# A nanobody against a Pseudonocardia antibiotic biosynthesis monooxygenase

The starting design was a 115-residue nanobody (VHH), modelled against a helical face of an antibiotic biosynthesis monooxygenase from Pseudonocardia.

Target: MICAVVTYRVRPGREDEAVTLFGELTAASAQEPGCLTFRVHRSEEDPQEFLLYERYRDDAGLEAHRSSEHFTTLAVNGLFPLLESREPRLYRPLPDQRSQT

Starting nanobody: EVQLVESGGGLVQAGESLRLSCAASGSIKNVLFVGWYRQPPGKQREGVAAILNSGITVYAESVKGRFAISKANAKNTVYLQMNSLRPEDTAVYYCKVLTQQGAYWGQGTQVTVSS

Predicted starting complex, target first:
Amino acid sequence: MICAVVTYRVRPGREDEAVTLFGELTAASAQEPGCLTFRVHRSEEDPQEFLLYERYRDDAGLEAHRSSEHFTTLAVNGLFPLLESREPRLYRPLPDQRSQT
Amino acid sequence: EVQLVESGGGLVQAGESLRLSCAASGSIKNVLFVGWYRQPPGKQREGVAAILNSGITVYAESVKGRFAISKANAKNTVYLQMNSLRPEDTAVYYCKVLTQQGAYWGQGTQVTVSS
């Protein structure tokens, strides 16, 4: 299982359009067999900043998302031109941390 | 069973225009977006334009300002107006309807732009 945390910073005045595109990207990503979670959050402190929390079954699930036609259409051609910046970071879950004594 | 039918392709000279249509044979529910894709000779299929259910349109950089996507709400039809065509626009053009349950693809229409 792979977790992606992606920060998006949207250009001023383009936030409402980005919200609509995030909604469509969420709905399309939810149809991917390898996408377990896709959730978009807006910063409480900065209305230009958004946080995406994504979980994929495995490396193949993440690759299928990044190569999907809806990602190209909605993210690359739709959202990316609206951004000041985008920073994806990948994580893997830690093992069960409750120690057995 | 719903079918998508593309039409409007053909052979034109550089600088001319074509209008592609994508018509559904019946009602499609829960549509997320409708998109046009193209496959140039010997290359992978690439996204061209899409119209979201909200009415927002998106375009590939190579076609911005030349192509326009629109829809006729009552006809279940989406159009791609292609102006100022170039030889590099030569491809088979496909329409895709993405729904909450999956995608429908048309069979494609050939567009050939001669210099």

Numbering is sequential along each chain, and all replacements are in the binder. Every structure and effect described here came from computation, without experimental measurement.

In CDR1, Leu32 lay against target Ala27 and Ala28, and Phe33 against target His70, Thr73 and Leu74. CDR2 set Leu52 on target Glu24 and Leu74, Ile56 on Glu17 and Thr20, and Val58 on Thr73, Asn77 and Gly78. In CDR3, Thr99 and Gln100 made backbone hydrogen bonds to target Gln31.

Target Glu69 formed salt bridges with the binder's Arg45 and Lys96 and rested against framework Tyr37 and Trp105. Tyr37 also hydrogen-bonded to target Thr73. Each variant was built from, and compared with, the best design so far, called the incumbent.

## p.Phe33Tyr, p.Ser54Arg and p.Tyr59Pro

With p.Phe33Tyr, p.Ser54Arg and p.Tyr59Pro, predicted association was disfavored relative to the incumbent. No reliable pose emerged. Phe33 had been well packed, whereas CDR2's Ser54 and Tyr59 had only grazed target Thr20 and Asn77. Proline may have disturbed the backbone, but the effects were inseparable.

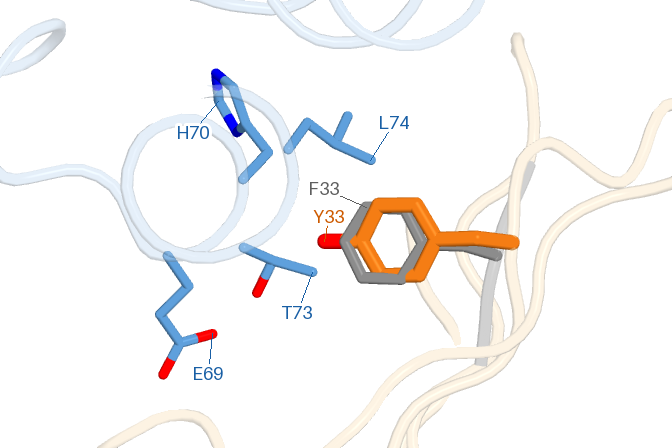
Position 33 in p.Phe33Tyr (old side chain gray, new orange), with target Glu69, His70, Thr73 and Leu74 in blue. In every panel, a dashed line is a polar contact in that particular model; the discussion ignores those that don't recur across predictions.

## p.Leu98Ile

Making p.Leu98Ile would be expected to compromise binding. Leu98, in CDR3, had lightly touched target Ala28, Gln31 and His70, and the variant could not be placed confidently. Isoleucine branches closer to the backbone, which may have suited this site poorly.

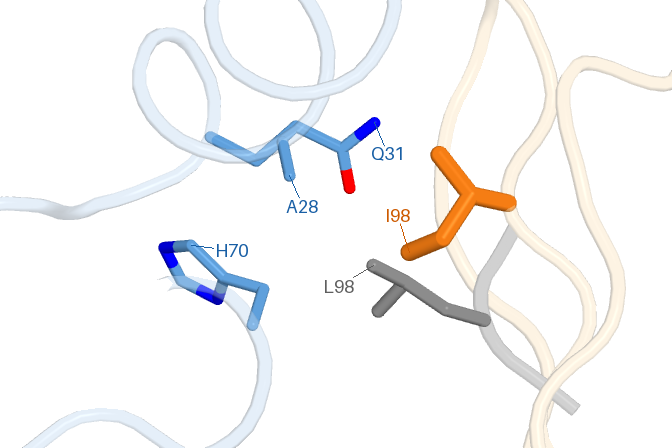
The p.Leu98Ile replacement beside target Ala28, Gln31 and His70.

## p.Ile56His, p.Thr99Leu and p.Gly102Ser

Engineered into the incumbent, p.Ile56His, p.Thr99Leu and p.Gly102Ser loosened predicted binding, leaving the pose uncertain. Histidine put a polar ring where Ile56 had packed on target Glu17 and Thr20. The other replacements could have reshaped CDR3 beside target Gln31.

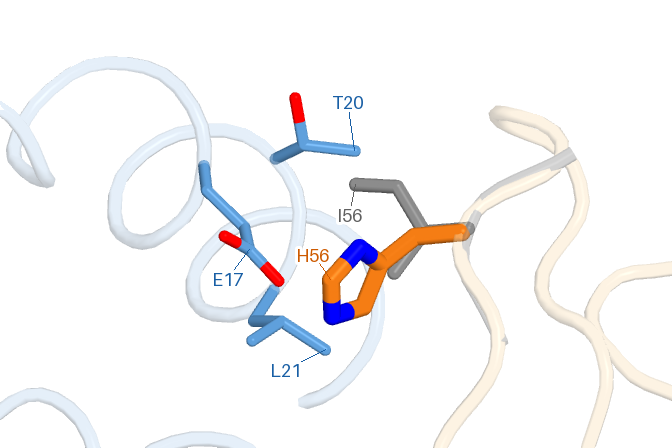
The p.Ile56His replacement, overlaid on the earlier pose, near target Glu17, Thr20 and Leu21.

## p.Leu52Pro, p.Ile56Phe, p.Tyr59Asp and p.Gln100Lys

The variant with p.Leu52Pro, p.Ile56Phe, p.Tyr59Asp and p.Gln100Lys was predicted to bind less strongly. It lacked a dependable pose. Changing both Leu52 and Ile56 may have upset CDR2's fit from target Glu17 to Glu24, though the new charges could also have contributed.

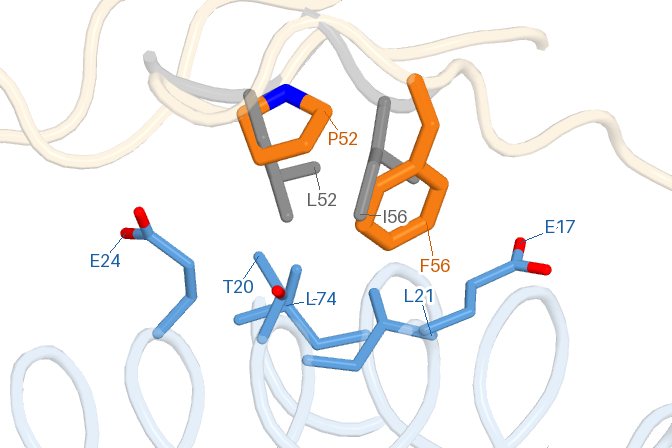
The p.Leu52Pro and p.Ile56Phe replacements, overlaid on the earlier pose, near target Glu17, Thr20, Leu21, Glu24 and Leu74.

## p.Val58Tyr, p.Lys96Tyr and p.Gln101Thr

For the binder carrying p.Val58Tyr, p.Lys96Tyr and p.Gln101Thr, computed association was less favorable, and its placement was unresolved. Tyr96 could not reproduce lysine's salt bridge to target Glu69, and Tyr58 may have been too bulky beside target Gly78.

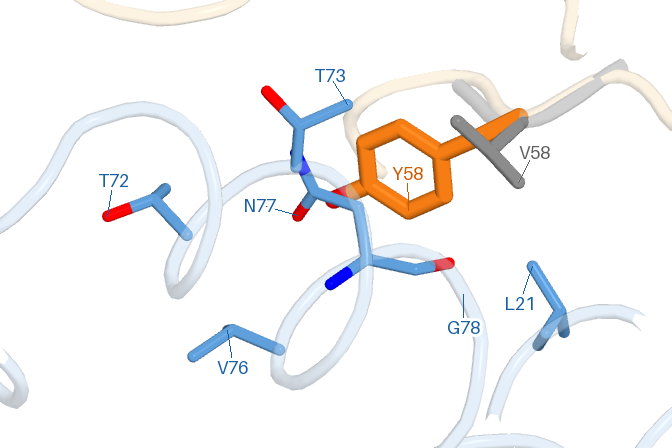
The p.Val58Tyr replacement, overlaid on the earlier pose, near target Leu21, Thr73, Asn77 and Gly78.

## p.Phe33Gln, p.Ser54Gln, p.Tyr59His and p.Thr99Arg

If p.Phe33Gln, p.Ser54Gln, p.Tyr59His and p.Thr99Arg were made, binding would be expected to suffer. The model settled on no clear arrangement. Losing the ring that covered target His70, Thr73 and Leu74 was one plausible cause among several.

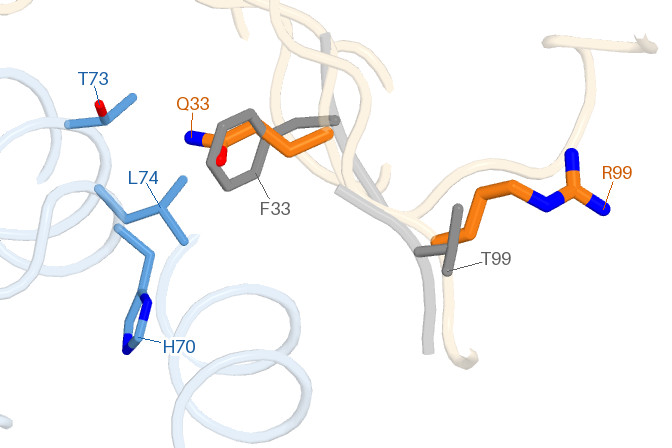
The p.Phe33Gln and p.Thr99Arg replacements, overlaid on the earlier pose, with target His70, Thr73 and Leu74.

## p.Leu32Phe and p.Ser54Gly

Introducing p.Leu32Phe and p.Ser54Gly weakened modelled binding and left no trustworthy pose. Target Ala27 and Ala28 presented a shallow surface that may have accommodated leucine better than a rigid ring. Glycine might also have made CDR2 more flexible.

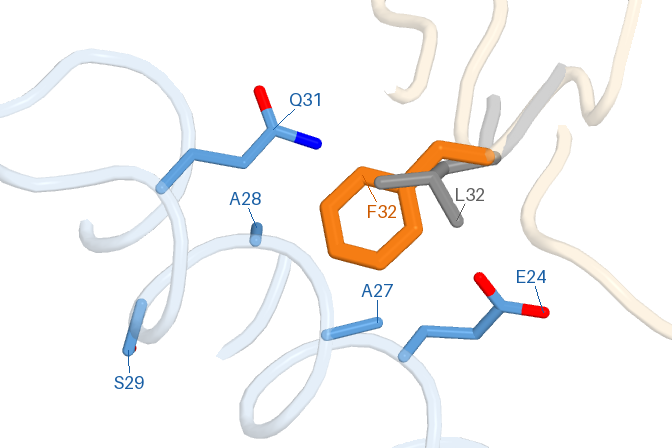
The p.Leu32Phe replacement, overlaid on the earlier pose, near target Glu24, Ala27, Ala28 and Gln31.

## p.Gln101Ser and p.Gly102Asn

The variant with p.Gln101Ser and p.Gly102Asn was predicted to bind more strongly, and it became the incumbent. Both CDR3 positions only brushed target Gln31, before and after, so their contacts did not explain the gain. Elsewhere, the binder's Tyr37 acquired a hydrogen bond to the backbone of target Glu69, suggesting a small shift in seating.

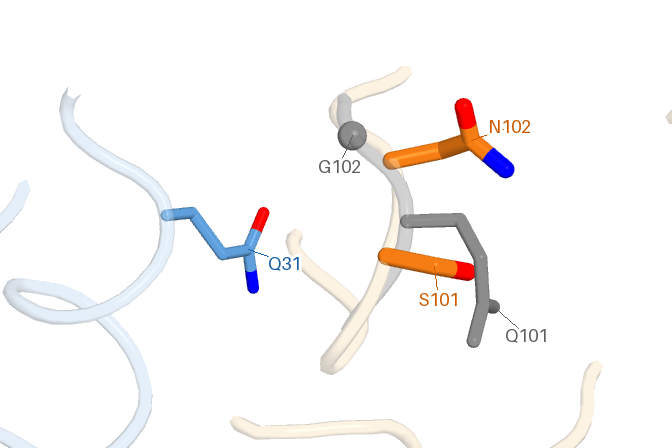
The p.Gln101Ser and p.Gly102Asn replacements beside target Gln31.

## p.Phe33Gln, p.Leu52Thr, p.Ile56Gly and p.Asn102His

With p.Phe33Gln, p.Leu52Thr, p.Ile56Gly and p.Asn102His, predicted association was strongly disfavored. No convincing pose remained. The aromatic ring, Ile56's side chain and Leu52, which now also reached target Leu21, went together, perhaps removing too much nonpolar surface at once.

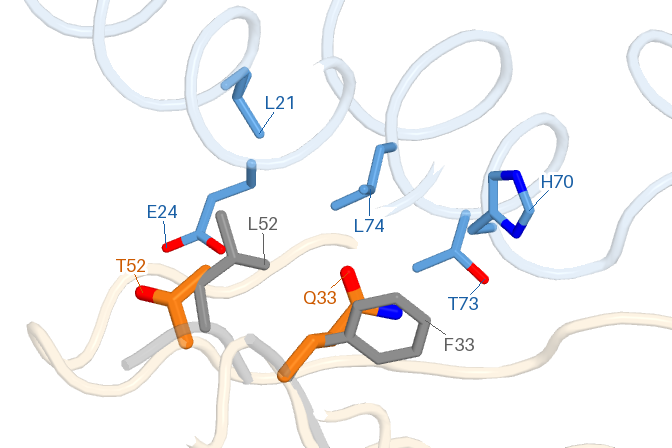
The p.Phe33Gln and p.Leu52Thr replacements, overlaid on the earlier pose, near target Leu21, Glu24, His70, Thr73 and Leu74.

## p.Ile56Pro

Making p.Ile56Pro would be expected to compromise binding severely. The variant had no secure placement, and this time one replacement was responsible. Proline restricts the backbone and lacks isoleucine's reach, so it may have bent CDR2 or forfeited the packing on target Glu17 and Thr20.

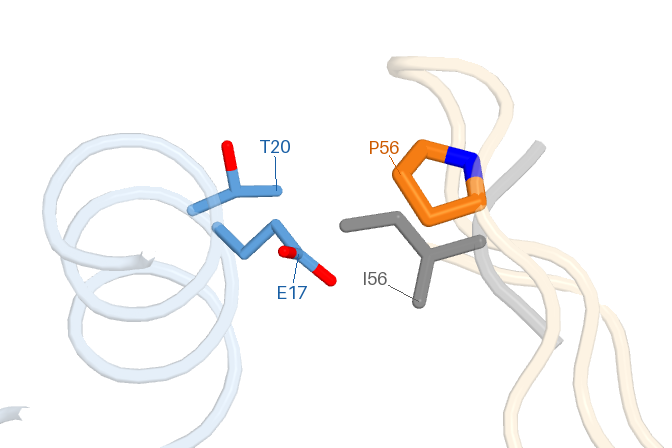
The p.Ile56Pro replacement beside target Glu17 and Thr20.

## p.Phe33Met, p.Val58Ala, p.Tyr59His and p.Ser101Asp

Engineered into the incumbent, p.Phe33Met, p.Val58Ala, p.Tyr59His and p.Ser101Asp greatly loosened predicted binding. The pose was indeterminate. Methionine lacked the flat face that had met target His70 and Leu74, and alanine offered less to target Gly78, but neither was tested alone.

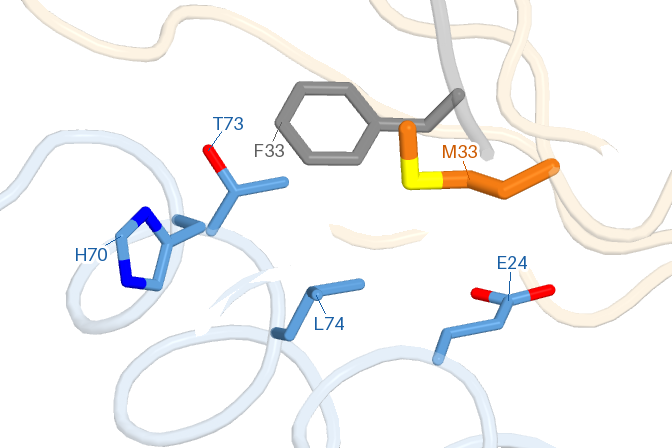
The p.Phe33Met replacement near target Glu24, His70, Thr73 and Leu74.

## p.Leu32Phe, p.Asn53Thr and p.Lys96Gly

The variant with p.Leu32Phe, p.Asn53Thr and p.Lys96Gly was computed to bind far less strongly, and could not be positioned reliably. In this incumbent, Leu32 lay on target Glu24 and Ala27, Asn53 had no stable contact, and Lys96 only skimmed target Glu69 and His70. Crowding by phenylalanine or loss of the positive charge could have mattered.

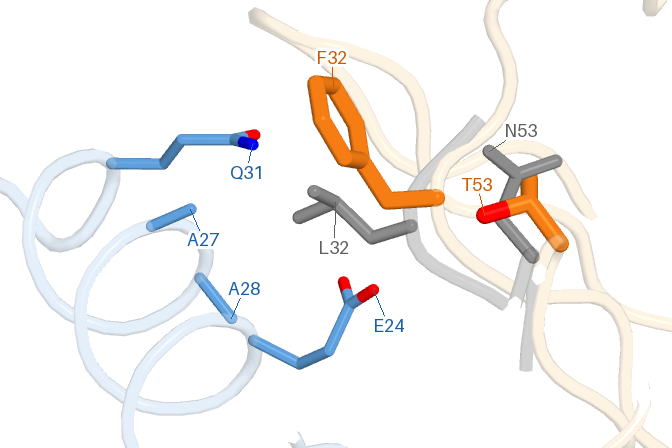
The p.Leu32Phe and p.Asn53Thr replacements, overlaid on the earlier pose, near target Glu24, Ala27, Ala28 and Gln31.

## p.Leu32Phe, p.Leu52Thr and p.Lys96Val

For the binder carrying p.Leu32Phe, p.Leu52Thr and p.Lys96Val, computed association was much less favorable, with no well-defined pose. Both leucines had touched target Glu24. As in the preceding variant, a ring at position 32 accompanied loss of the lysine near target Glu69, hinting at a shared cause.

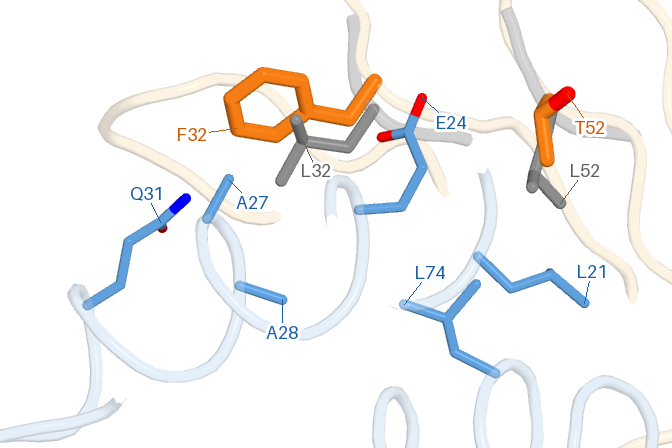
The p.Leu32Phe and p.Leu52Thr replacements, overlaid on the earlier pose, near target Leu21, Glu24, Ala27, Ala28 and Leu74.

## p.Leu98Phe

If p.Leu98Phe were made, binding would be expected to improve. Leucine had rested on target Ala28, whereas phenylalanine reached target Glu69 and His70, and the binder's Asn102 gained a backbone hydrogen bond to target Gln31. The larger, flat side chain apparently filled this space better than either leucine or isoleucine. It was carried forward.

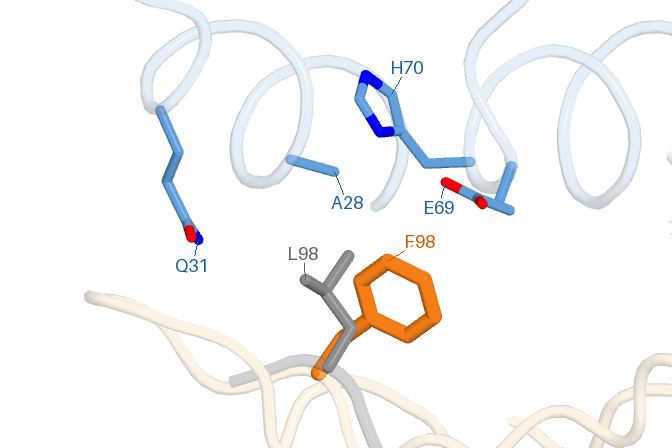
The p.Leu98Phe replacement among target Ala28, Gln31, Glu69 and His70.

## p.Leu32Ile, p.Phe33Tyr and p.Gln100Arg

Introducing p.Leu32Ile, p.Phe33Tyr and p.Gln100Arg tightened modelled binding, and all were retained. Ile32 added target Ala28 to leucine's contacts, while Tyr33 preserved the aromatic packing on target His70, Thr73 and Leu74. Arg100 kept the backbone bond to target Gln31, lay against Ala27 and formed a salt bridge with Glu24.

The binder's Phe98 gained packing on target Ala28 and Gln31, although Asn102 lost its hydrogen bond. No single replacement could be credited, but tyrosine, present in the first variant too, was evidently tolerated here.

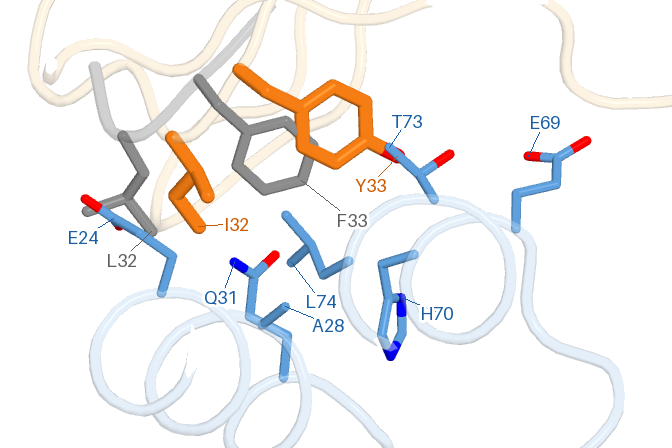
The p.Leu32Ile and p.Phe33Tyr replacements near target Glu24, Ala28, His70, Thr73 and Leu74.

## p.Leu52Thr, p.Asn53Ser, p.Val58Leu and p.Asn102Gly

The variant with p.Leu52Thr, p.Asn53Ser, p.Val58Leu and p.Asn102Gly was predicted to bind more strongly, and it replaced the incumbent. Thr52 gave up leucine's packing on target Leu21 and Leu74 but hydrogen-bonded to target Glu24, as the unchanged Ser54 now did. Ser53 just reached that glutamate. Leu58 took over Leu21 and Leu74, keeping valine's contacts with target Thr73 and Gly78 but not Asn77.

This exchange might explain why Thr52 was accommodated here, having earlier appeared in losing combinations that kept Val58. The restored Gly102 made a backbone hydrogen bond to target Gln31, while Tyr37 lost its bond to the target Glu69 backbone.

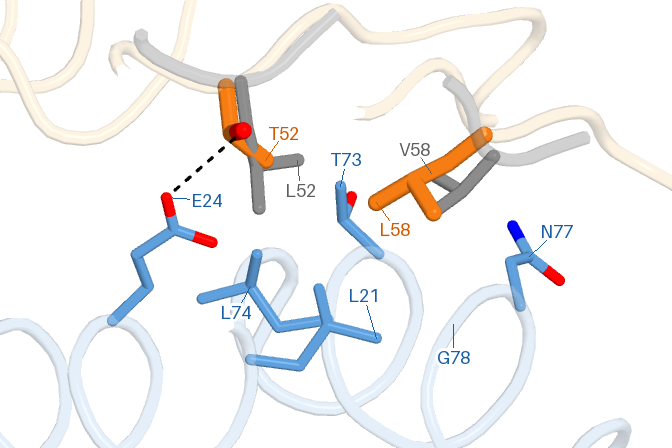
The p.Val58Leu and p.Leu52Thr replacements near target Leu21, Glu24, Thr73, Leu74 and Gly78.

## p.Ala50Asn, p.Ser54Asn and p.Phe98Leu

With p.Ala50Asn, p.Ser54Asn and p.Phe98Leu, predicted association was disfavored relative to the incumbent. In CDR2, Asn50 pressed more closely on target Thr73, but Asn54 traded serine's hydrogen bond to target Glu24 for packing on Thr20, and Leu58 slipped off target Leu74 and Gly78. Leu98 only grazed target Ala28, Gln31 and His70, consistent with the earlier preference for phenylalanine.

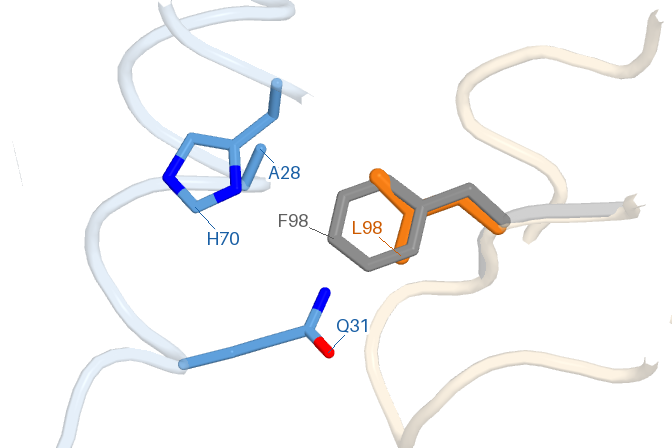
The p.Phe98Leu replacement beside target Ala28, Gln31 and His70.

## p.Lys29Ser

Making p.Lys29Ser would be expected to leave binding essentially untouched. Neither side chain at this CDR1 position contacted the target consistently, which presumably made the lost charge unimportant. The incumbent was kept.

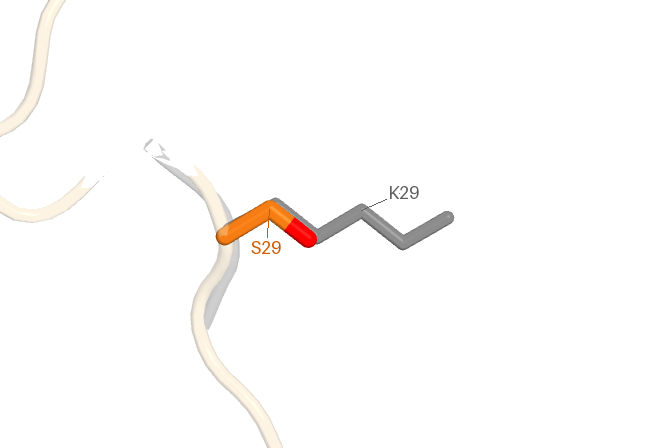
The p.Lys29Ser replacement, with no target residue close enough to be drawn.

## The final design

The best design carried p.Leu32Ile, p.Phe33Tyr, p.Leu52Thr, p.Asn53Ser, p.Val58Leu, p.Leu98Phe, p.Gln100Arg and p.Gln101Ser. Its interface was confidently modelled, and its predicted binding far exceeded that of the start.

Final nanobody: EVQLVESGGGLVQAGESLRLSCAASGSIKNVIYVGWYRQPPGKQREGVAAITSSGITLYAESVKGRFAISKANAKNTVYLQMNSLRPEDTAVYYCKVFTRSGAYWGQGTQVTVSS

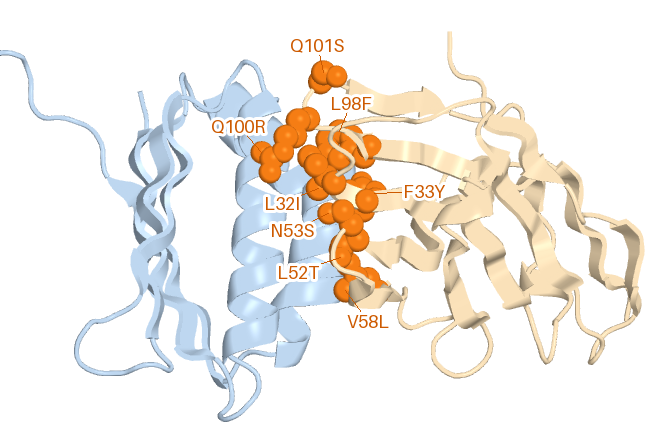
The final complex, with the target pale blue, the binder pale orange and side chains differing from the start as orange spheres.

## What the target asked of a binder

The predictions favored aromatic rings at binder position 33, over target His70, Thr73 and Leu74, and at position 98, against target Ala28, Gln31 and His70. Only Phe98 showed its benefit in isolation. Aliphatic side chains completed the packing: Ile32 over the target's alanines, Ile56 on Glu17, Thr20 and Leu21, and Leu58 across Leu21 and Leu74.

Polar target residues were best served by complementary partners. Glu24 took hydrogen bonds from the binder's small Thr52 and Ser54. Glu69 paired with binder Arg45 and Lys96, flanked by Tyr37 and Trp105. Gln31 made backbone hydrogen bonds with binder positions 99, 100 and 102. Arg100's salt bridge did not persist in the final model.

The clearest things to avoid were Pro56 and Ile98, each predicted to weaken binding alone. Phe32, a nonaromatic residue at 33 and removal of Lys96 also appeared only in disfavored variants, though always alongside other replacements.